Interviewer: The target is the KorB domain: MLSPFGKVIRSARIQTSTTLTQLANFLNVSVSFLSAVENGRKPVPSTWRGKAEEFFSQHGLKADFSKEIALSSKQINLDGLPTQTANVLSRVSAVNFQRLSDDRVKEFLEALDKLEKEQNK

The starting minibinder is: SIILRLPSETPAAETVALLLRILAAIARGDAEDLKHLKEESIEALSRTKKEVRESPNDKERRKHLIFFAGKKNELANKAQRAIDAIEAAASS

This is the structural model for those sequences.
């Protein structure tokens, strides 16, 4: 399944007759990493903002991928993770931290810090 | 395929989202992903520091922003330590 970013990038590569390898080289990543990002297995690095557009501009296509990058950066794929790790991530992600007060998020992060310090003794 | 959505439009939510993404990358042993997450954490730190400078008269807001900036710096360091460990294991 293609992510929002993956859909627009594949379309742009078809229109410009460019390859996955050419784009991966431009972004300075492996082909497998770019493929995983396009297929939604990994989130889009937000630092790619502007870089994908620059690549296609050099190949004759003016495009704006800002929305698709933002949508594809805001997720985690649980496939291939150990079950215990996937369960913990799923449980934590059920909380909408964007709707919590700063104090509540701070408390959560401080609680994690305390637990991490305890395991180091 | 199970995909978790991570709201990240506030400095606080952004910090948690970065943490969860870094933890997933560590669990996969994915050094390449961790390198990008380190860069994202540093960029997020920079944006949060800018918000601190733009909030001179809101003492409580500045205190929270400074805390989240500190956390983003810690996440960048955590990502780097994981990268070092993964690459050291790969070279042995």
């Amino acid at each position: 399944m293609l992510s929002p970013f993956g859909k627009v990038i594949r379309s742009a590569r078809i229109q410009t007759s460019t390859t996955l390898t050419q784009l991966a080289n431009f972004l300075n990543v492996s082909v497998s990493f770019l493929s995983a990002v396009e297929n939604g297995r990994k989130p889009v690095p937000s630092t790619w903002r502007g870089k994908a557009e620059e690549f296609f501009s050099q190949h004759g296509l003016k495009a704006d991928f800002s929305k698709e990058i933002a949508l594809s950066s805001k997720q985690i794929n649980l496939d291939g993770l150990p079950t215990q790790t996937a369960n913990v991530l799923s449980r934590v992600s059920a909380v909408n931290f964007q709707r919590l007060s700063d104090d509540r998020v701070k408390e959560f992060l401080e609680a994690l810090d305390k637990l991490e310090k305890e395991q180091n003794k | 395929s199970i995909i978790l959505r991570l709201p990240s439009e506030t400095p606080a939510a952004e910090t948690v989202a970065l943490l969860l993404r870094i933890l997933a990358a560590i669990a996969r042993g994915d050094a390449e992903d961790l390198k990008h997450l380190k860069e994202e954490s540093i960029e997020a730190l920079s944006r949060t520091k800018k918000e601190v400078r733009e909030s001179p008269n809101d003492k409580e807001r500045r205190k929270h922003l400074i805390f989240f900036a500190g956390k983003k710096n810690e996440l960048a360091n955590k990502a780097q330590r994981a990268i070092d460990a993964i690459e050291a294991a790969a070279s042995s």

Designer: Every structure and outcome here is a computed prediction, and none comes from an experiment.

Interviewer: The binder's loop residue D30 forms a salt bridge with the target's K42. Does D30→A leave predicted binding unchanged?

Designer: No, it drops sharply, and no reliable bound arrangement emerges. Alanine has no charge to offer the lysine, so that pairing may help position the binder. We keep the starting sequence as the working design.

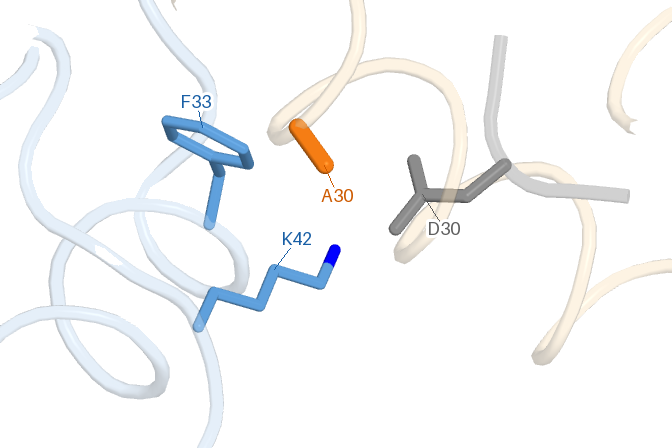
D30→A overlaid on the earlier pose near target F33 and K42, with the old side chain gray, the new one orange and target residues blue. Throughout, dashed lines are the polar contacts of just the one model drawn; some don't hold up in repeat predictions, and the text doesn't count them.

Interviewer: Binder loop residue L6 lies against target K74, Q75 and I76, with a backbone hydrogen bond to K74. A12, in the first helix, touches target V105. What would you expect from L6→E with A12→E?

Designer: Probably much weaker binding, again without a trustworthy pose. Putting charges against nonpolar groups is a likely cost, though either replacement could be responsible. Both are dropped.

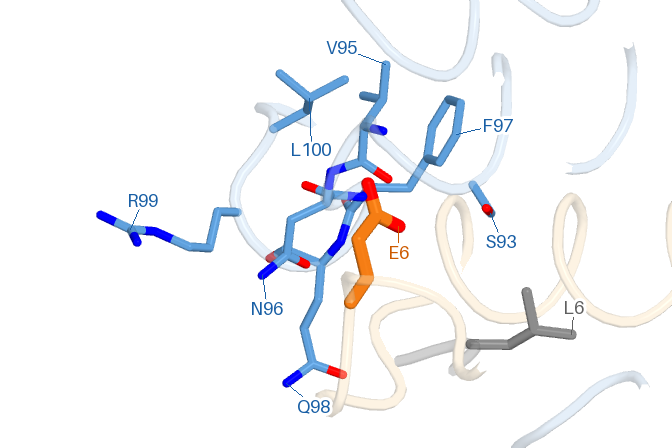
L6→E overlaid on the earlier pose, with target S93, F97 and Q98.

Interviewer: A24 in the binder's first helix only grazes target I76, L81 and L89, while F67 in its third rests on K106, L109 and E110. Does A24→L with F67→Y favour binding or disfavour it?

Designer: The prediction disfavours it. L24 now packs against all those neighbours, but binder L20 loses target L89 and V92, and Y67 loses L109. Filling one space may displace good packing nearby, though the two effects can't be separated. Neither is kept.

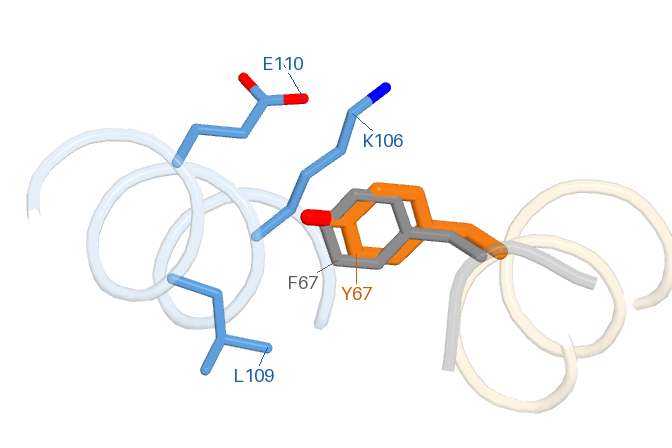
F67→Y beside target K106, L109 and E110.

Interviewer: The binder's loop residue P7 sits against target Q98. Does P7→N strengthen predicted binding?

Designer: No, it stays about the same. Asparagine keeps that contact and hydrogen-bonds to target N96, perhaps gaining little over bonding to water. P7 stays.

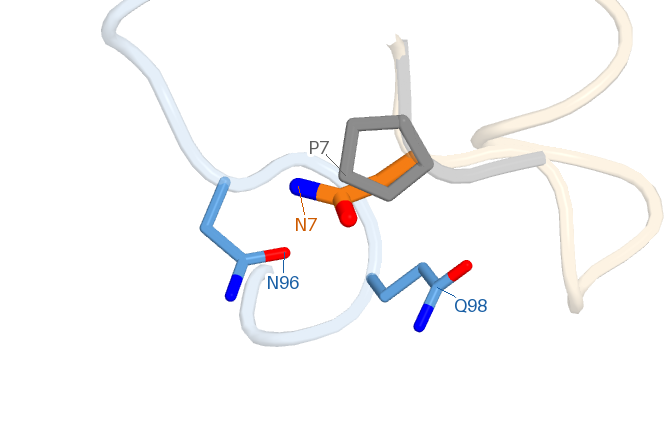
P7→N with target N96 and Q98.

Interviewer: H36, in the binder's second helix, touches target V29, F33 and P45. Does H36→M leave binding unchanged?

Designer: Yes, essentially, in the prediction. Methionine holds on to F33 and P45 and trades V29 for W48, apparently an even exchange. It isn't adopted.

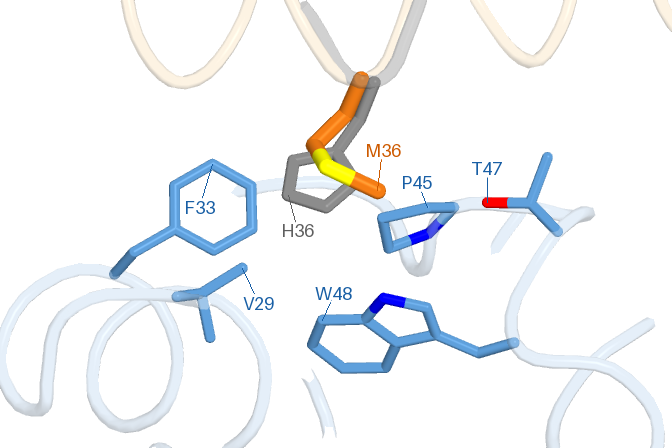
H36→M among target V29, F33, P45 and W48.

Interviewer: R5, on the binder's strand, just brushes target K74 and Q75. What would you expect R5→N to do?

Designer: Probably nothing to the strength of binding. Asparagine hydrogen-bonds to Q75, but that seems to be worth no more than arginine's loose contact. R5 remains.

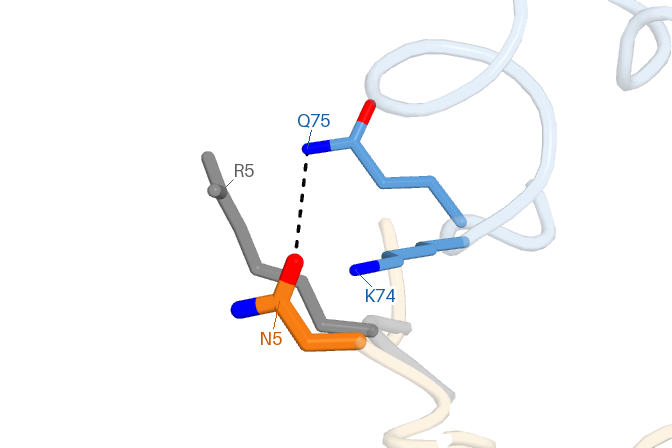
R5→N next to target K74 and Q75.

Interviewer: In the binder's third helix, H64 leans on target D102 and hydrogen-bonds to D103. Does H64→K favour binding or disfavour it?

Designer: Neither, the prediction suggests. Lysine still touches D102 and forms a salt bridge with D103. One polar partner seems to serve these acids as well as another, so H64 stays.

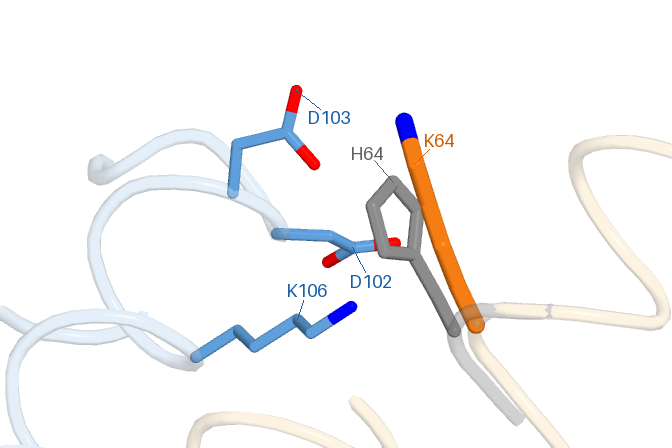
H64→K facing target D102 and D103.

Interviewer: Binder L6 still has its backbone bond to target K74 and its packing along K74 to I76. Does L6→P strengthen binding?

Designer: No, predicted binding hardly moves. Proline lacks a backbone NH, and the bond to K74 disappears, but it still touches I76. Binder R5 picks up a hydrogen bond to the backbone of target L71, which may compensate. We keep L6.

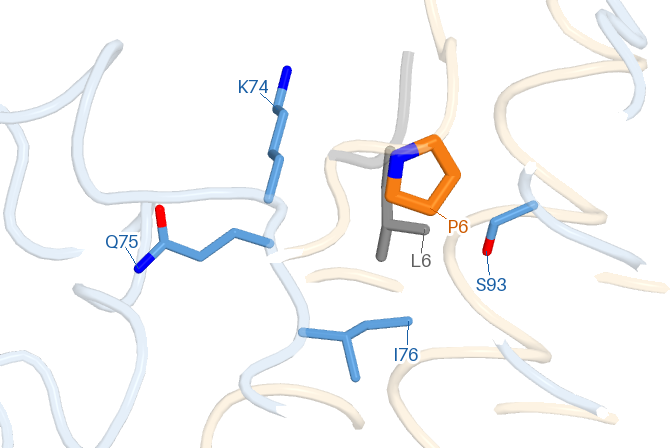
L6→P with target K74, Q75, I76 and S93.

Interviewer: R28, in the binder's first helix, hydrogen-bonds to the backbone of target N77 and D79 and rests on L81. Does R28→Y leave binding unchanged?

Designer: Yes, it is predicted to be much the same. Tyrosine reproduces those bonds and packs against D79 and L81, so reach and hydrogen bonding may matter more here than charge. R28 is retained.

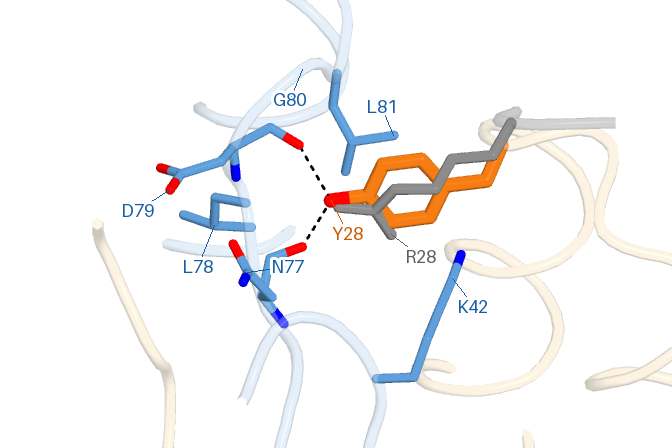
R28→Y beside target N77, D79 and L81.

Interviewer: R21 in the binder's first helix touches target P43 and I76, and H36 still meets V29, F33 and P45. What would you expect from R21→M with H36→M?

Designer: Probably stronger binding, and this becomes the working design. M21 packs against target L71, K74 and I76. M36 moves to target K67, E68 and L71, and binder D30 switches its salt bridge from K42 to K67. Since H36→M alone made no difference, M21 looks like the important addition, at least in this pairing. An uncharged, flexible chain plausibly suits those nonpolar surfaces and avoids repelling K74.

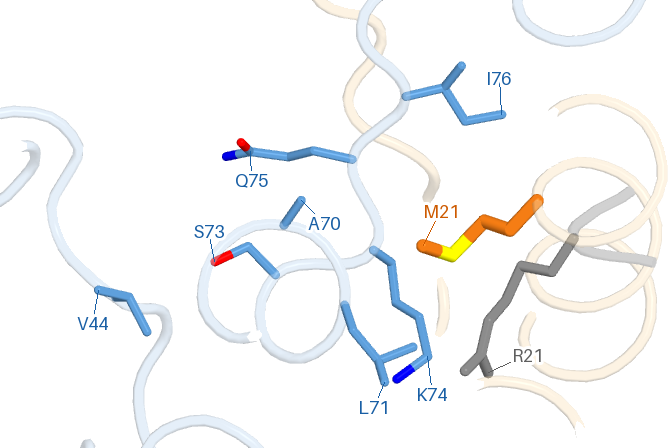
R21→M with target L71, K74 and I76.

Interviewer: E32 in the binder's second helix now touches target K67. The binder's F68, in the third, lies on target D102, V105 and L109. Does E32→L with F68→V favour binding or disfavour it?

Designer: Neither, as modelled. Leucine keeps the contact with K67, while the shorter valine has no lasting contact with the target. The ring at 68 appears dispensable, unless L32 masks its loss. Neither is carried forward.

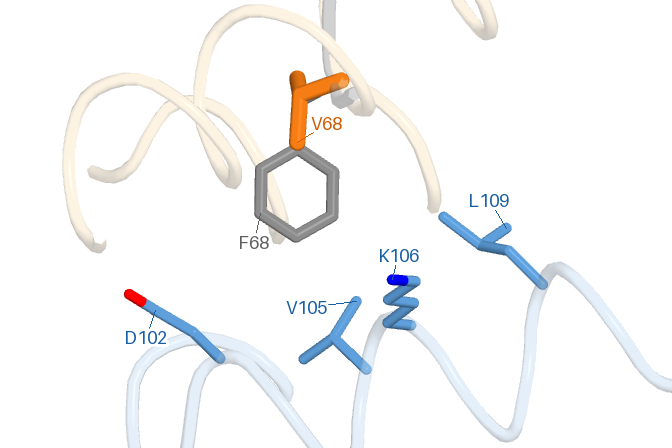
F68→V near target D102, V105 and L109.

Interviewer: E60, in the binder's third helix, sits close to the like-charged target D103. Does E60→L strengthen binding?

Designer: No, the predicted strength is about the same. Leucine removes the charge but finds no steady partner, and the repulsion may have been mild anyway. E60 stays.

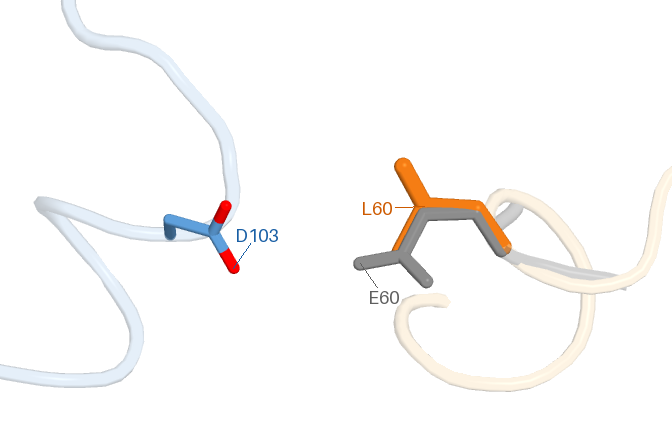
E60→L and target D103.

Interviewer: S1, at the binder's tip, skims target N77 and D79, and F68 still covers D102, V105 and L109. Do S1→R and F68→K together leave binding unchanged?

Designer: No, predicted binding goes down. R1 touches D79, and K68 forms a salt bridge with D102 but gives up V105 and L109. Valine lost those contacts without an evident penalty, so lost packing alone is a poor explanation. A charge beside that nonpolar patch could be the cost, or R1 could be. Both are dropped.

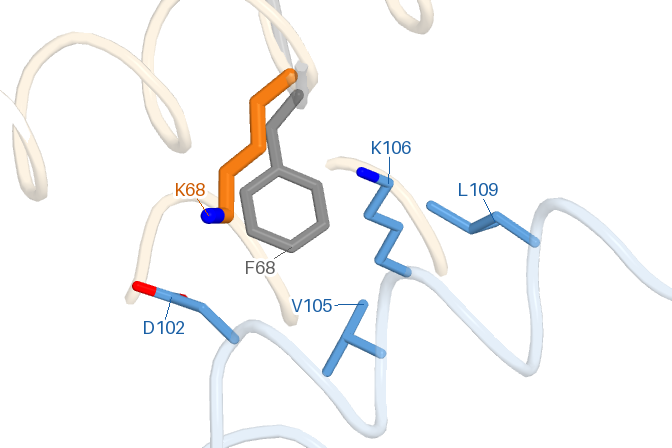
F68→K with target D102, V105 and L109.

Interviewer: Binder M21 lies against target L71, K74 and I76, while R28 bonds to the backbone of N77 and D79 and touches L81. What would you expect from M21→R with R28→Y?

Designer: Probably weaker binding. Y28 preserves the backbone bonds and touches G80 and L81, but R21 keeps only I76, and binder D30 returns to target K42. Tyrosine was tolerated earlier, so losing methionine is the likelier cause. The working design stands.

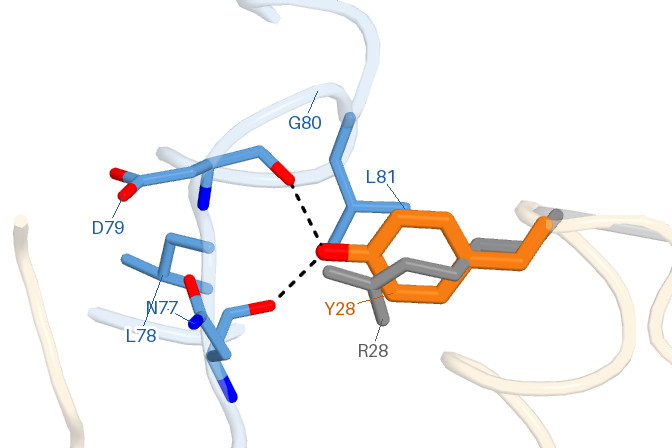
R28→Y by target N77, D79, G80 and L81, with the old binder overlaid on the new pose.

Interviewer: Take binder F68 again, on target D102, V105 and L109. Does F68→Y favour binding or disfavour it?

Designer: Neither, by the prediction. Tyrosine keeps D102 and V105 and adds a hydrogen bond to D102, but loses L109, while binder H64 loses its bond to D103. These may cancel out, and F68 stays.

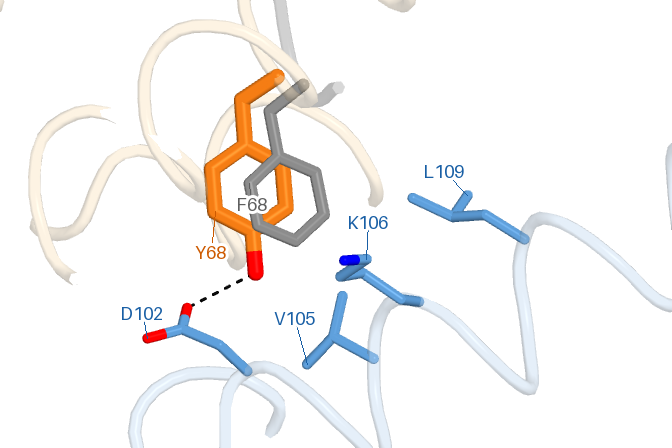
F68→Y against target D102, V105 and L109.

Interviewer: The binder's M36 rests on target K67, E68 and L71. Does M36→E strengthen binding?

Designer: Yes, it is predicted to, and E36 enters the working design. Glutamate returns to target F33 and P45 and hydrogen-bonds to W48. Its carbon stem can pack while its tip accepts a bond from the tryptophan's NH, a combination not seen with histidine or methionine. Other contacts shift too, with binder R5 bonding to the backbone of target L71, so the gain may not be purely local.

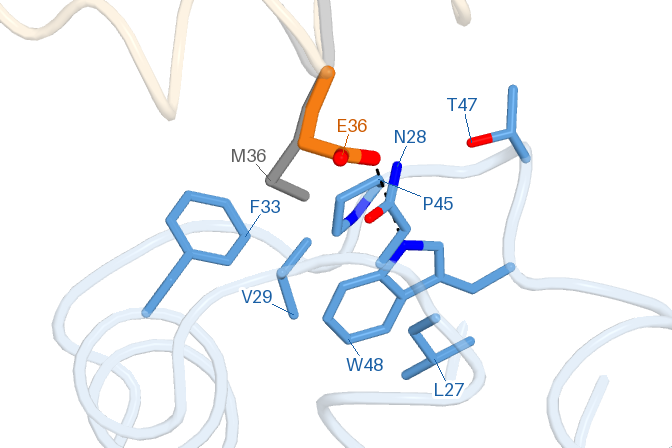
M36→E with target F33, P45 and W48, the old binder overlaid on the new pose.

Interviewer: Binder R5 now packs on target L71 and hydrogen-bonds to its backbone and to Q75. A12 still touches target V105. Does R5→N with A12→L leave binding unchanged?

Designer: No, predicted binding falls steeply. N5 only brushes K74 and Q75. L12 reaches F97 as well as V105, but binder S8 and E9 lose their backbone bonds to target Q98, as though the bulkier residue pushes that loop away. R5→N was harmless earlier, but arginine had less to lose then, so either replacement could contribute. Both are dropped.

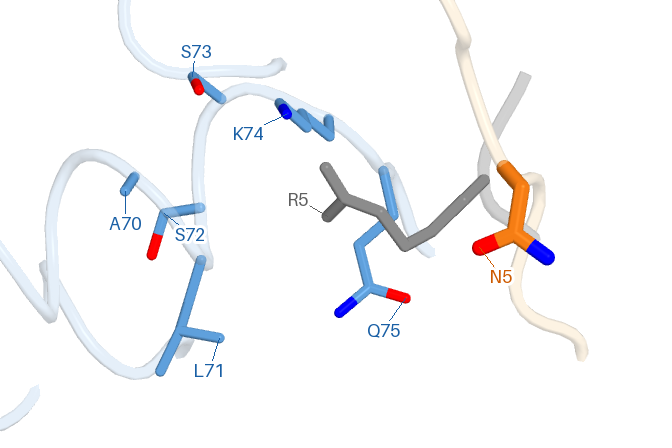
R5→N near target L71, K74 and Q75.

Interviewer: Which design comes out best overall?

Designer: The one carrying R21→M and H36→E, which is predicted to bind far better than the start, with a confidently modelled interface: SIILRLPSETPAAETVALLLMILAAIARGDAEDLKELKEESIEALSRTKKEVRESPNDKERRKHLIFFAGKKNELANKAQRAIDAIEAAASS

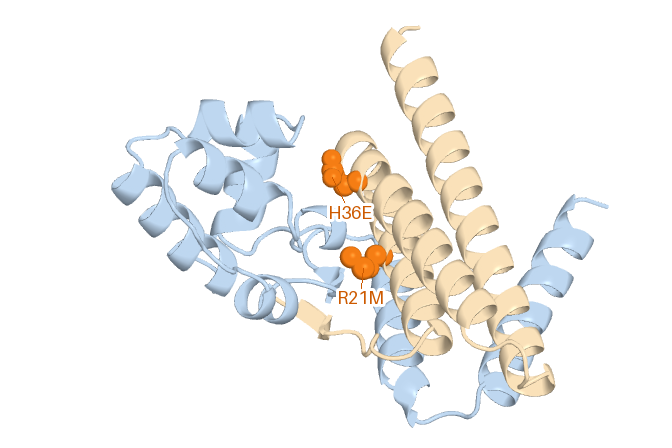
The final complex, target pale blue and binder pale orange, with side chains that differ from the start as orange spheres.

Interviewer: What does this target want from a binder?

Designer: The predictions favour an extended segment whose backbone pairs with the target's, joining binder I2, L4 and L6 to target L78, I76 and K74. The following loop bonds to target Q98. Beside it, binder A13, V16 and L20 cover the nonpolar surface around target F97, F108, L89 and V92.

They favour methionine over arginine at binder position 21, against target I76 and K74, and glutamate at 36, where it can both pack and bond to target W48. Position 30 is best left as aspartate, facing target K42. At 28, arginine or tyrosine can reach the target's backbone. The binder's third helix lays F67 and F68 over target L109 and pairs K71 and K78 with target D113 and E116, though the replacements tried along that helix bring no predicted gain.

The clearest thing to avoid is removing the acid at 30. Be wary also of bulk or charge at 12, glutamate at 6, lysine at 68 and leucine at 24, although each was tried only alongside another replacement. And an extra hydrogen bond or salt bridge does not by itself promise stronger predicted binding, since it often just replaces a contact the binder already had.